# Side-chain swaps in a nanobody against an Actinomycetota nitroreductase

Target nitroreductase: MAYLKPPPLTRHVANPLAMRLGGRGVATLTVTGRRTGRPRKVPVIPVDIGEKHYLVSPYGESDWVRNLRAAGRGALSRKGHAENFNASEVPPEQREAIIARYRAVAGHSVDRCFAQMPAPADHPVFQVVRAGQTT

Starting nanobody, numbered sequentially along the chain: QWQLVESGGGLVQAGGSLRLSCTASGFTVSQNLTGWYRQTAGNEREWVAFINHQGKTNYADSVKGRFTISRDNAKNTVYLQMNSLKPEDTAVYYCATDLFKRLFEWSWGQGTPVTVSS

Predicted complex (target, then binder):
Amino acid sequence: MAYLKPPPLTRHVANPLAMRLGGRGVATLTVTGRRTGRPRKVPVIPVDIGEKHYLVSPYGESDWVRNLRAAGRGALSRKGHAENFNASEVPPEQREAIIARYRAVAGHSVDRCFAQMPAPADHPVFQVVRAGQTT
Amino acid sequence: QWQLVESGGGLVQAGGSLRLSCTASGFTVSQNLTGWYRQTAGNEREWVAFINHQGKTNYADSVKGRFTISRDNAKNTVYLQMNSLKPEDTAVYYCATDLFKRLFEWSWGQGTPVTVSS
């Protein structure tokens, strides 16, 4: 039984994103744990701008961010439907519009995070692309 | 029939170097997450390094600055260059890949033992 011990906050995060679920915005992110090779699951609110899809971390450099950065891929699932994706990290100078969209979708539940860390550089953002078939 | 074959292990004195190789068949390493783990007797496998499909590398803190993972796509091979070896690096080193079609169902090689003598 191997553990990556996340900060206590991430292990016990109340499900505030589920409170926004009236519109089915919350998804489960599954990503390979960088220290164990085992899957780790975390709730996220994906956001769309046009045809592009993004994940935003309101909490900064959390374990899921570090795991996704290392693996470059994962799965997103909603209501029993899962899709594999490839991820690319968005540079800080391109995050502002994406973060604004994320905050509009996530609502007041993330306002404190952005008040405490207002700089876009402190909020990792990934573009996610359904990978389709591998060769 | 996916296969990973490690080579390059052996006995080396502390401060020395080894290069491990992992050649894949049945899939393309450049399109998957591939890396190295190591295991000592009585312990769980410990992550060492990954190289992902974008060529980004990531290392465990215990090996940063000493180990380098790389990939040769033409040979479908991943390497681990291990420098400044210490006795605590003694382990069986496993190549592993997490295939995109079967995410989270890791495929493992047989392992190559590395012994670092003091």

All structures and binding outcomes here are predictions, with no measurements behind them.

## Variant 1

Swapping L to Y at both positions 33 and 103 of the nanobody makes the modelled interaction much weaker. In the starting design, L33 rests on target A71, and L103 on target R73, G74 and N84. Tyrosine may be too bulky at either site, but the variant has no reliable pose to inspect. The start remains the working design.

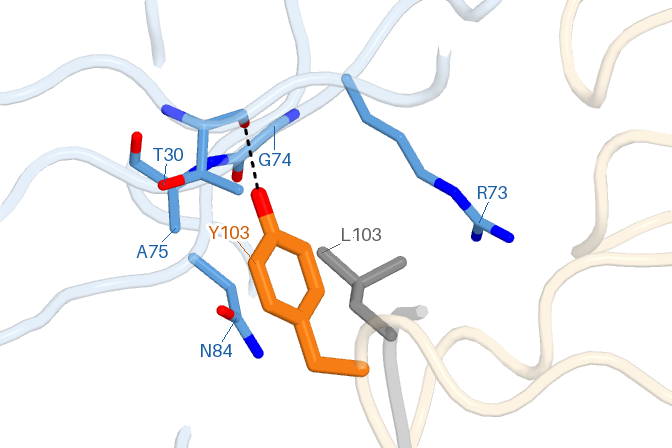
L to Y at position 103 near target R73, G74 and N84, with the old side chain gray, the new one orange and target residues blue. Throughout, dashed lines are the polar contacts of just the one model drawn; the description keeps to bonds found in a majority of the models.

## Variant 2

F to D at position 104 is strongly disfavored by the calculation. The phenylalanine covers target T30, V31 and P39, whereas aspartate yields no dependable complex. Burying a negative charge against this largely nonpolar patch is probably costly.

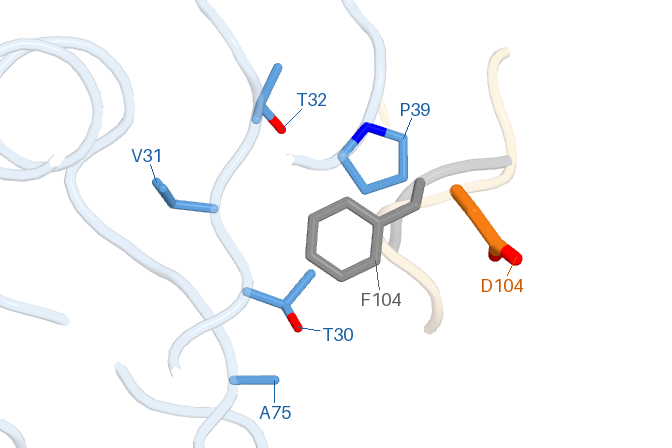
F to D at position 104, beside target T30, V31 and P39.

## Variant 3

F to E at position 104 is also expected to hurt greatly. Glutamate reaches one carbon farther than aspartate, yet the nanobody again cannot be placed with confidence. Extra length apparently does not compensate for the charge.

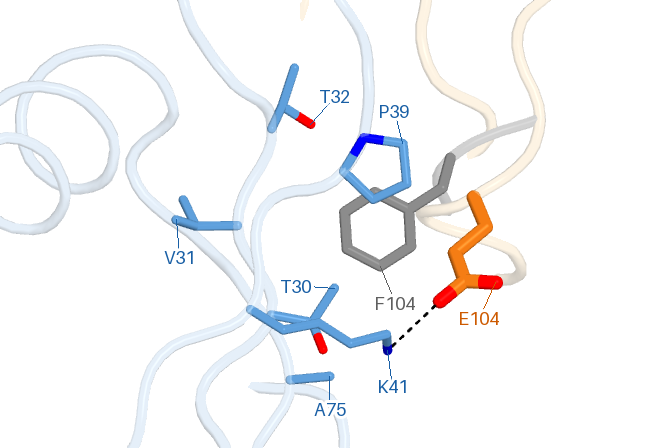
F to E at position 104, with target T30, P39 and K41.

## Variant 4

With D to Q at position 98, the modelled interaction gets stronger. Both side chains hydrogen-bond to target T32, but the longer, neutral amide may do so with better geometry or a smaller cost for shedding water. Binder F104 also gains contact with target G74. This becomes the working design.

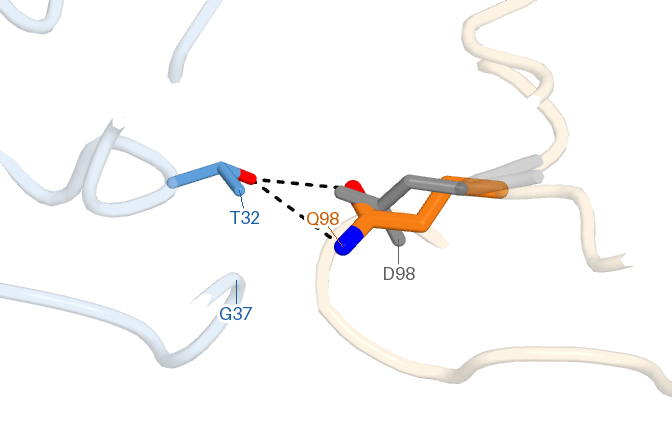
D to Q at position 98, beside target T32 and G37.

## Variant 5

Together, Q to N at position 54, Q to E at position 98 and L to V at position 103 are heavily disfavored by the calculation. The swaps shorten a side chain bonded to the backbone of target A87, return an acid beside target T32 and trim the leucine lying on target R73, G74 and N84. No reliable pose emerges, and any of them could be responsible.

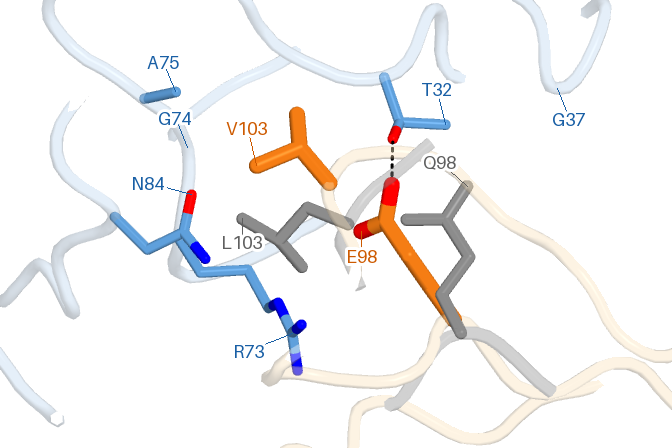
L to V at position 103 and Q to E at position 98, with target T32, R73 and N84.

## Variant 6

Pairing F to L at position 104 with W to Y at position 106 leaves the modelled interaction far weaker. Binder W106 normally lies against target T32 and G37 and hydrogen-bonds to the latter's backbone. Shrinking it along with F104 may remove too much packing, though the new pose is uncertain.

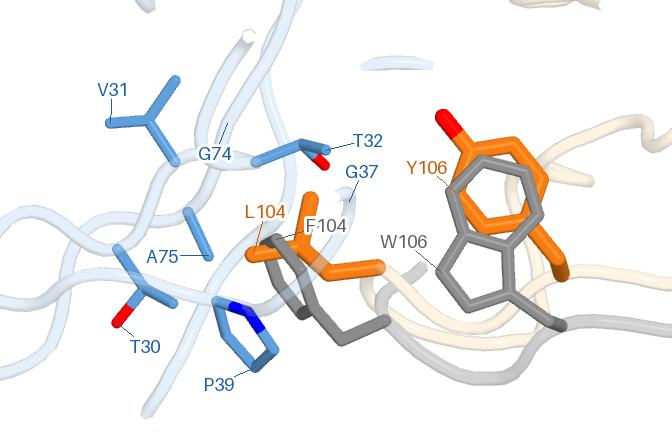
F to L at position 104 and W to Y at position 106, near target T32, G37 and P39.

## Variant 7

Q to L at position 54 with F to M at position 104 is expected to hurt badly. Methionine keeps contact with target T30, V31 and P39, trading G74 and A75 for T32. Leucine cannot hydrogen-bond to target A87 and only grazes it. Either loss could matter, and a new bond from binder N58 to the backbone of target R69 does not compensate.

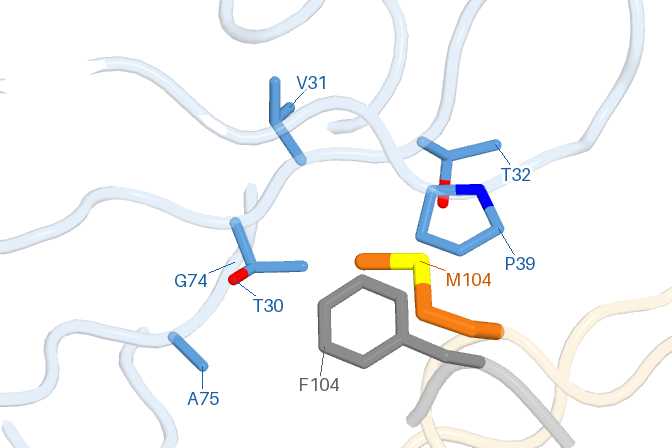
F to M at position 104, with target T30, V31, T32 and P39.

## Variant 8

After F to L at position 50 and F to N at position 104, the modelled interaction is essentially unchanged. Leucine still meets target R34, while asparagine retains only target P39. Binder Q31 and L103 lose contacts, but Q98 adds packing on target T32 and a backbone hydrogen bond to target R73, perhaps offsetting the losses. The working design keeps both phenylalanines.

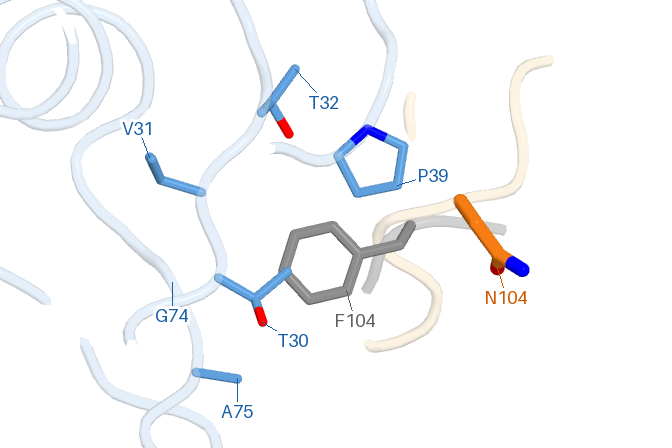
F to N at position 104, near target T30, T32 and P39.

## Variant 9

F to E at position 50 plus F to Y at position 104 is sharply disfavored by the calculation. An acid might seem to suit nearby target R34, but no trustworthy complex results. Lost packing against that arginine could be the cause, as could a buried tyrosine hydroxyl.

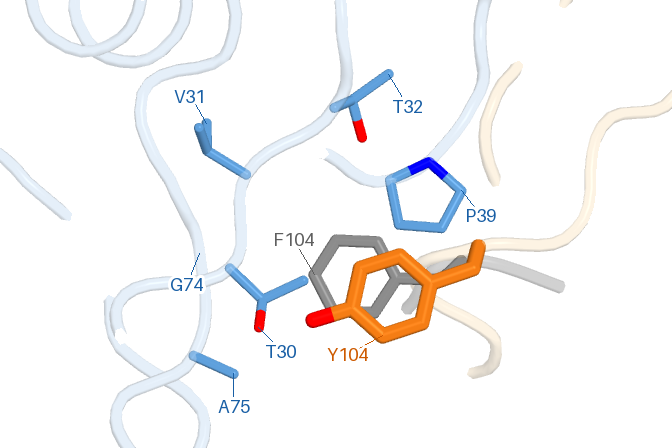
F to Y at position 104, beside target V31, P39 and A75.

## Variant 10

Combining Q to H at position 31, L to Y at position 33 and F to G at position 104 makes the modelled interaction much weaker. Glycine removes a broadly packed ring, while the other swaps introduce rings near target A71 and R73. Without a settled pose, the contacts cannot explain more.

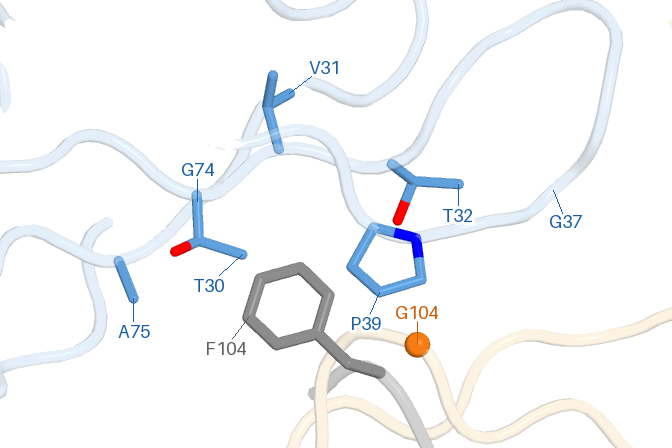
F to G at position 104, with target T30, V31 and P39.

## Variant 11

F to R at position 100 with F to W at position 104 is expected to help. Tryptophan covers target T30, V31, T32 and P39, and binder Q98 gains a backbone hydrogen bond to target R73. Arginine merely brushes that same residue, giving up phenylalanine's contacts with target N84, F85, N86 and A131. Those contacts seem dispensable here, though neither swap can be credited alone. Both enter the working design.

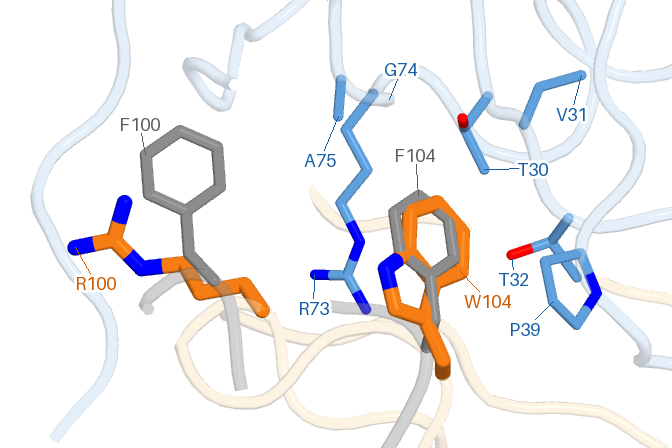
F to W at position 104 and F to R at position 100, near target T32, P39 and R73.

## Variant 12

Q to D at position 31, K to H at position 101 and W to F at position 104 are jointly favored by the calculation. Binder D31 makes a backbone hydrogen bond to target R73, which glutamine only skims in the preceding design, and phenylalanine adds target A75. Neither residue at position 101 touches the target steadily.

Hydrogen bonds from binder H53 to target N86 and binder Q98 to target R73 disappear. Less positive charge around that arginine may outweigh these losses. All three swaps join the working design.

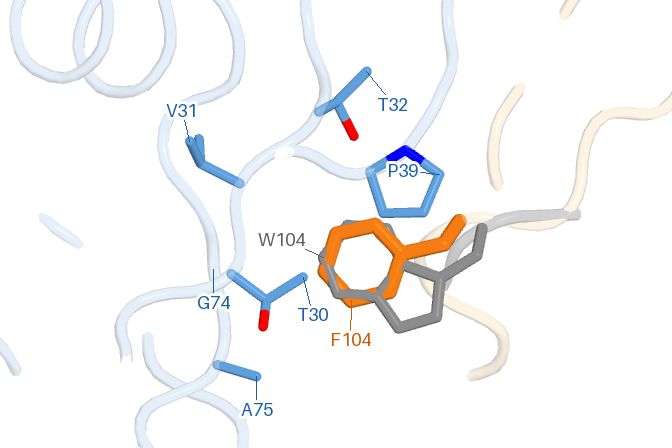
W to F at position 104, with target T30, P39 and A75.

## Variant 13

With D to Q at position 31, N to M at position 52 and F to T at position 104, the modelled interaction gets far weaker. Binder N52 hydrogen-bonds to the backbone of target R69 and A70, which a methionine side chain cannot do. That is a plausible cause, but the other swaps and an unreliable pose leave it open.

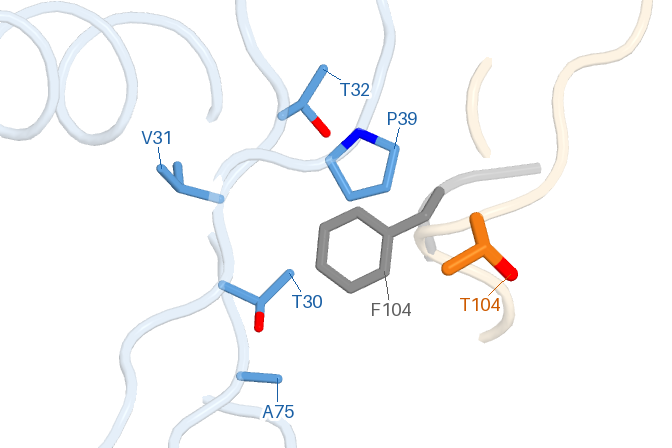
F to T at position 104 near target T30, V31 and P39, with the variant laid onto the working design's pose.

## Variant 14

D to S at position 31 with F to G at position 104 is expected to hurt. Serine loses the backbone bond to target R73, and glycine scarcely reaches target G37 and P39. Binder R100 and L103 also lose packing. New contacts from binder H53, Q98 and H101 apparently fall short of replacing it.

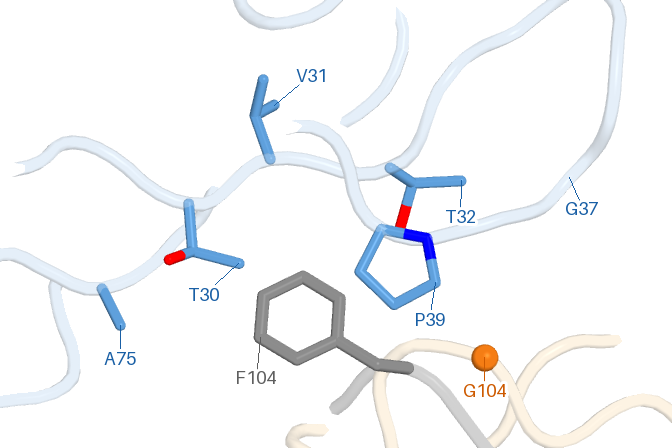
F to G at position 104, beside target T32, G37 and P39.

## Variant 15

L to F at position 33, R to G at position 100 and L to D at position 103 are strongly disfavored as a set by the calculation. No convincing pose remains. Crowding at target A71, a floppier loop or an acid replacing leucine's nonpolar contacts could each contribute.

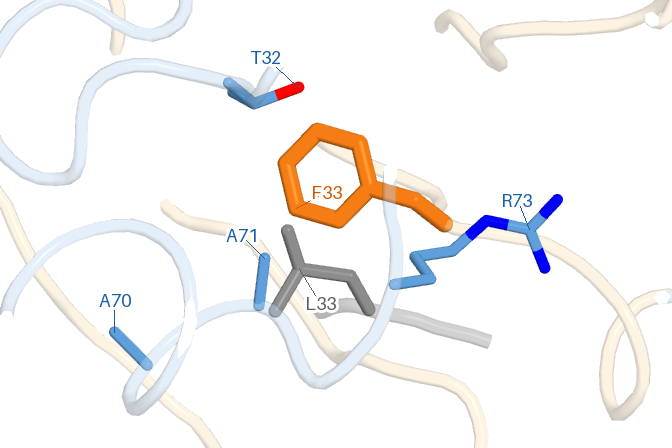
L to F at position 33, near target A70, A71 and R73.

## Variant 16

F to Y at position 50 weakens the modelled interaction. The ring still lies against target R34, but binder Y37 loses its hydrogen bond to that residue's backbone, and binder R100 loses its packing with target R73. The added hydroxyl may nudge the surfaces out of alignment.

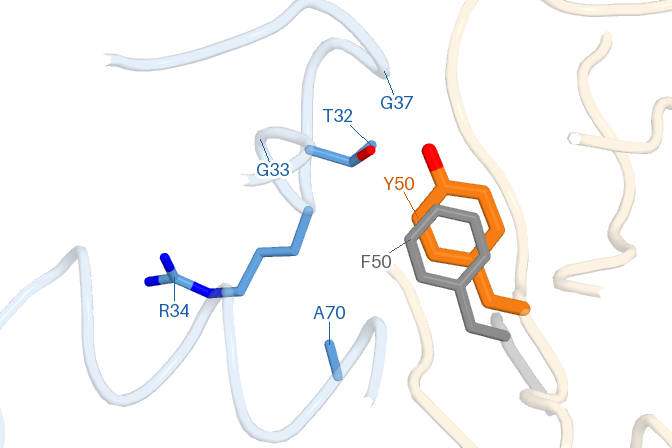
F to Y at position 50, with target G33, R34 and G37.

## Variant 17

L to F at position 103 is disfavored by the calculation. Both side chains contact target R73, G74 and N84. Binder Q98 and F104 gain contacts, while R100 slips off target R73. The contacts do not clearly explain the result, though the site may fit leucine better than a rigid ring.

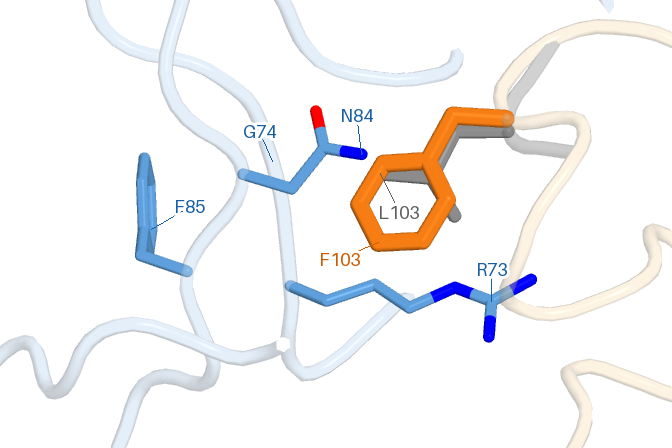
L to F at position 103, beside target R73, G74 and N84.

## What the target wants from a binder

Variant 12 is the best design overall, with a modelled interaction far stronger than the start's. It carries Q to D at position 31, D to Q at position 98, F to R at position 100 and K to H at position 101.

Final sequence: QWQLVESGGGLVQAGGSLRLSCTASGFTVSDNLTGWYRQTAGNEREWVAFINHQGKTNYADSVKGRFTISRDNAKNTVYLQMNSLKPEDTAVYYCATQLRHRLFEWSWGQGTPVTVSS

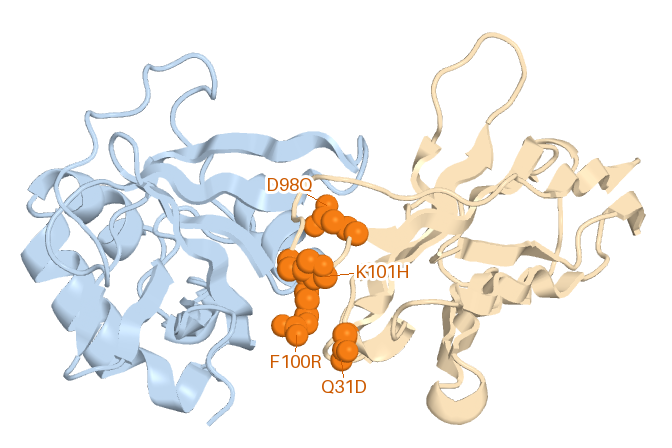
The final complex, with the target pale blue, the nanobody pale orange and side chains that differ from the start as orange spheres.

The predictions favor a CDR3 loop that combines nonpolar packing with neutral hydrogen bonding. Position 98 prefers glutamine to aspartate opposite target T32, and position 103 prefers leucine to phenylalanine against target R73, G74 and N84. The leading designs place phenylalanine or tryptophan at position 104, over target T30, V31 and P39, although asparagine is tolerated in one combination.

Elsewhere, the favored designs rest binder W47 and F50 on target R34 and keep L33 beside target A71. Binder Y37, N52, Q54 and W106 hydrogen-bond to the target backbone, though none is tested alone. Binder D31, R100 and H101 are likewise supported only in combination.

The clearest things to avoid, by these predictions, are an acid at position 104, aspartate at position 98, tyrosine at position 50 and an aromatic ring at position 103.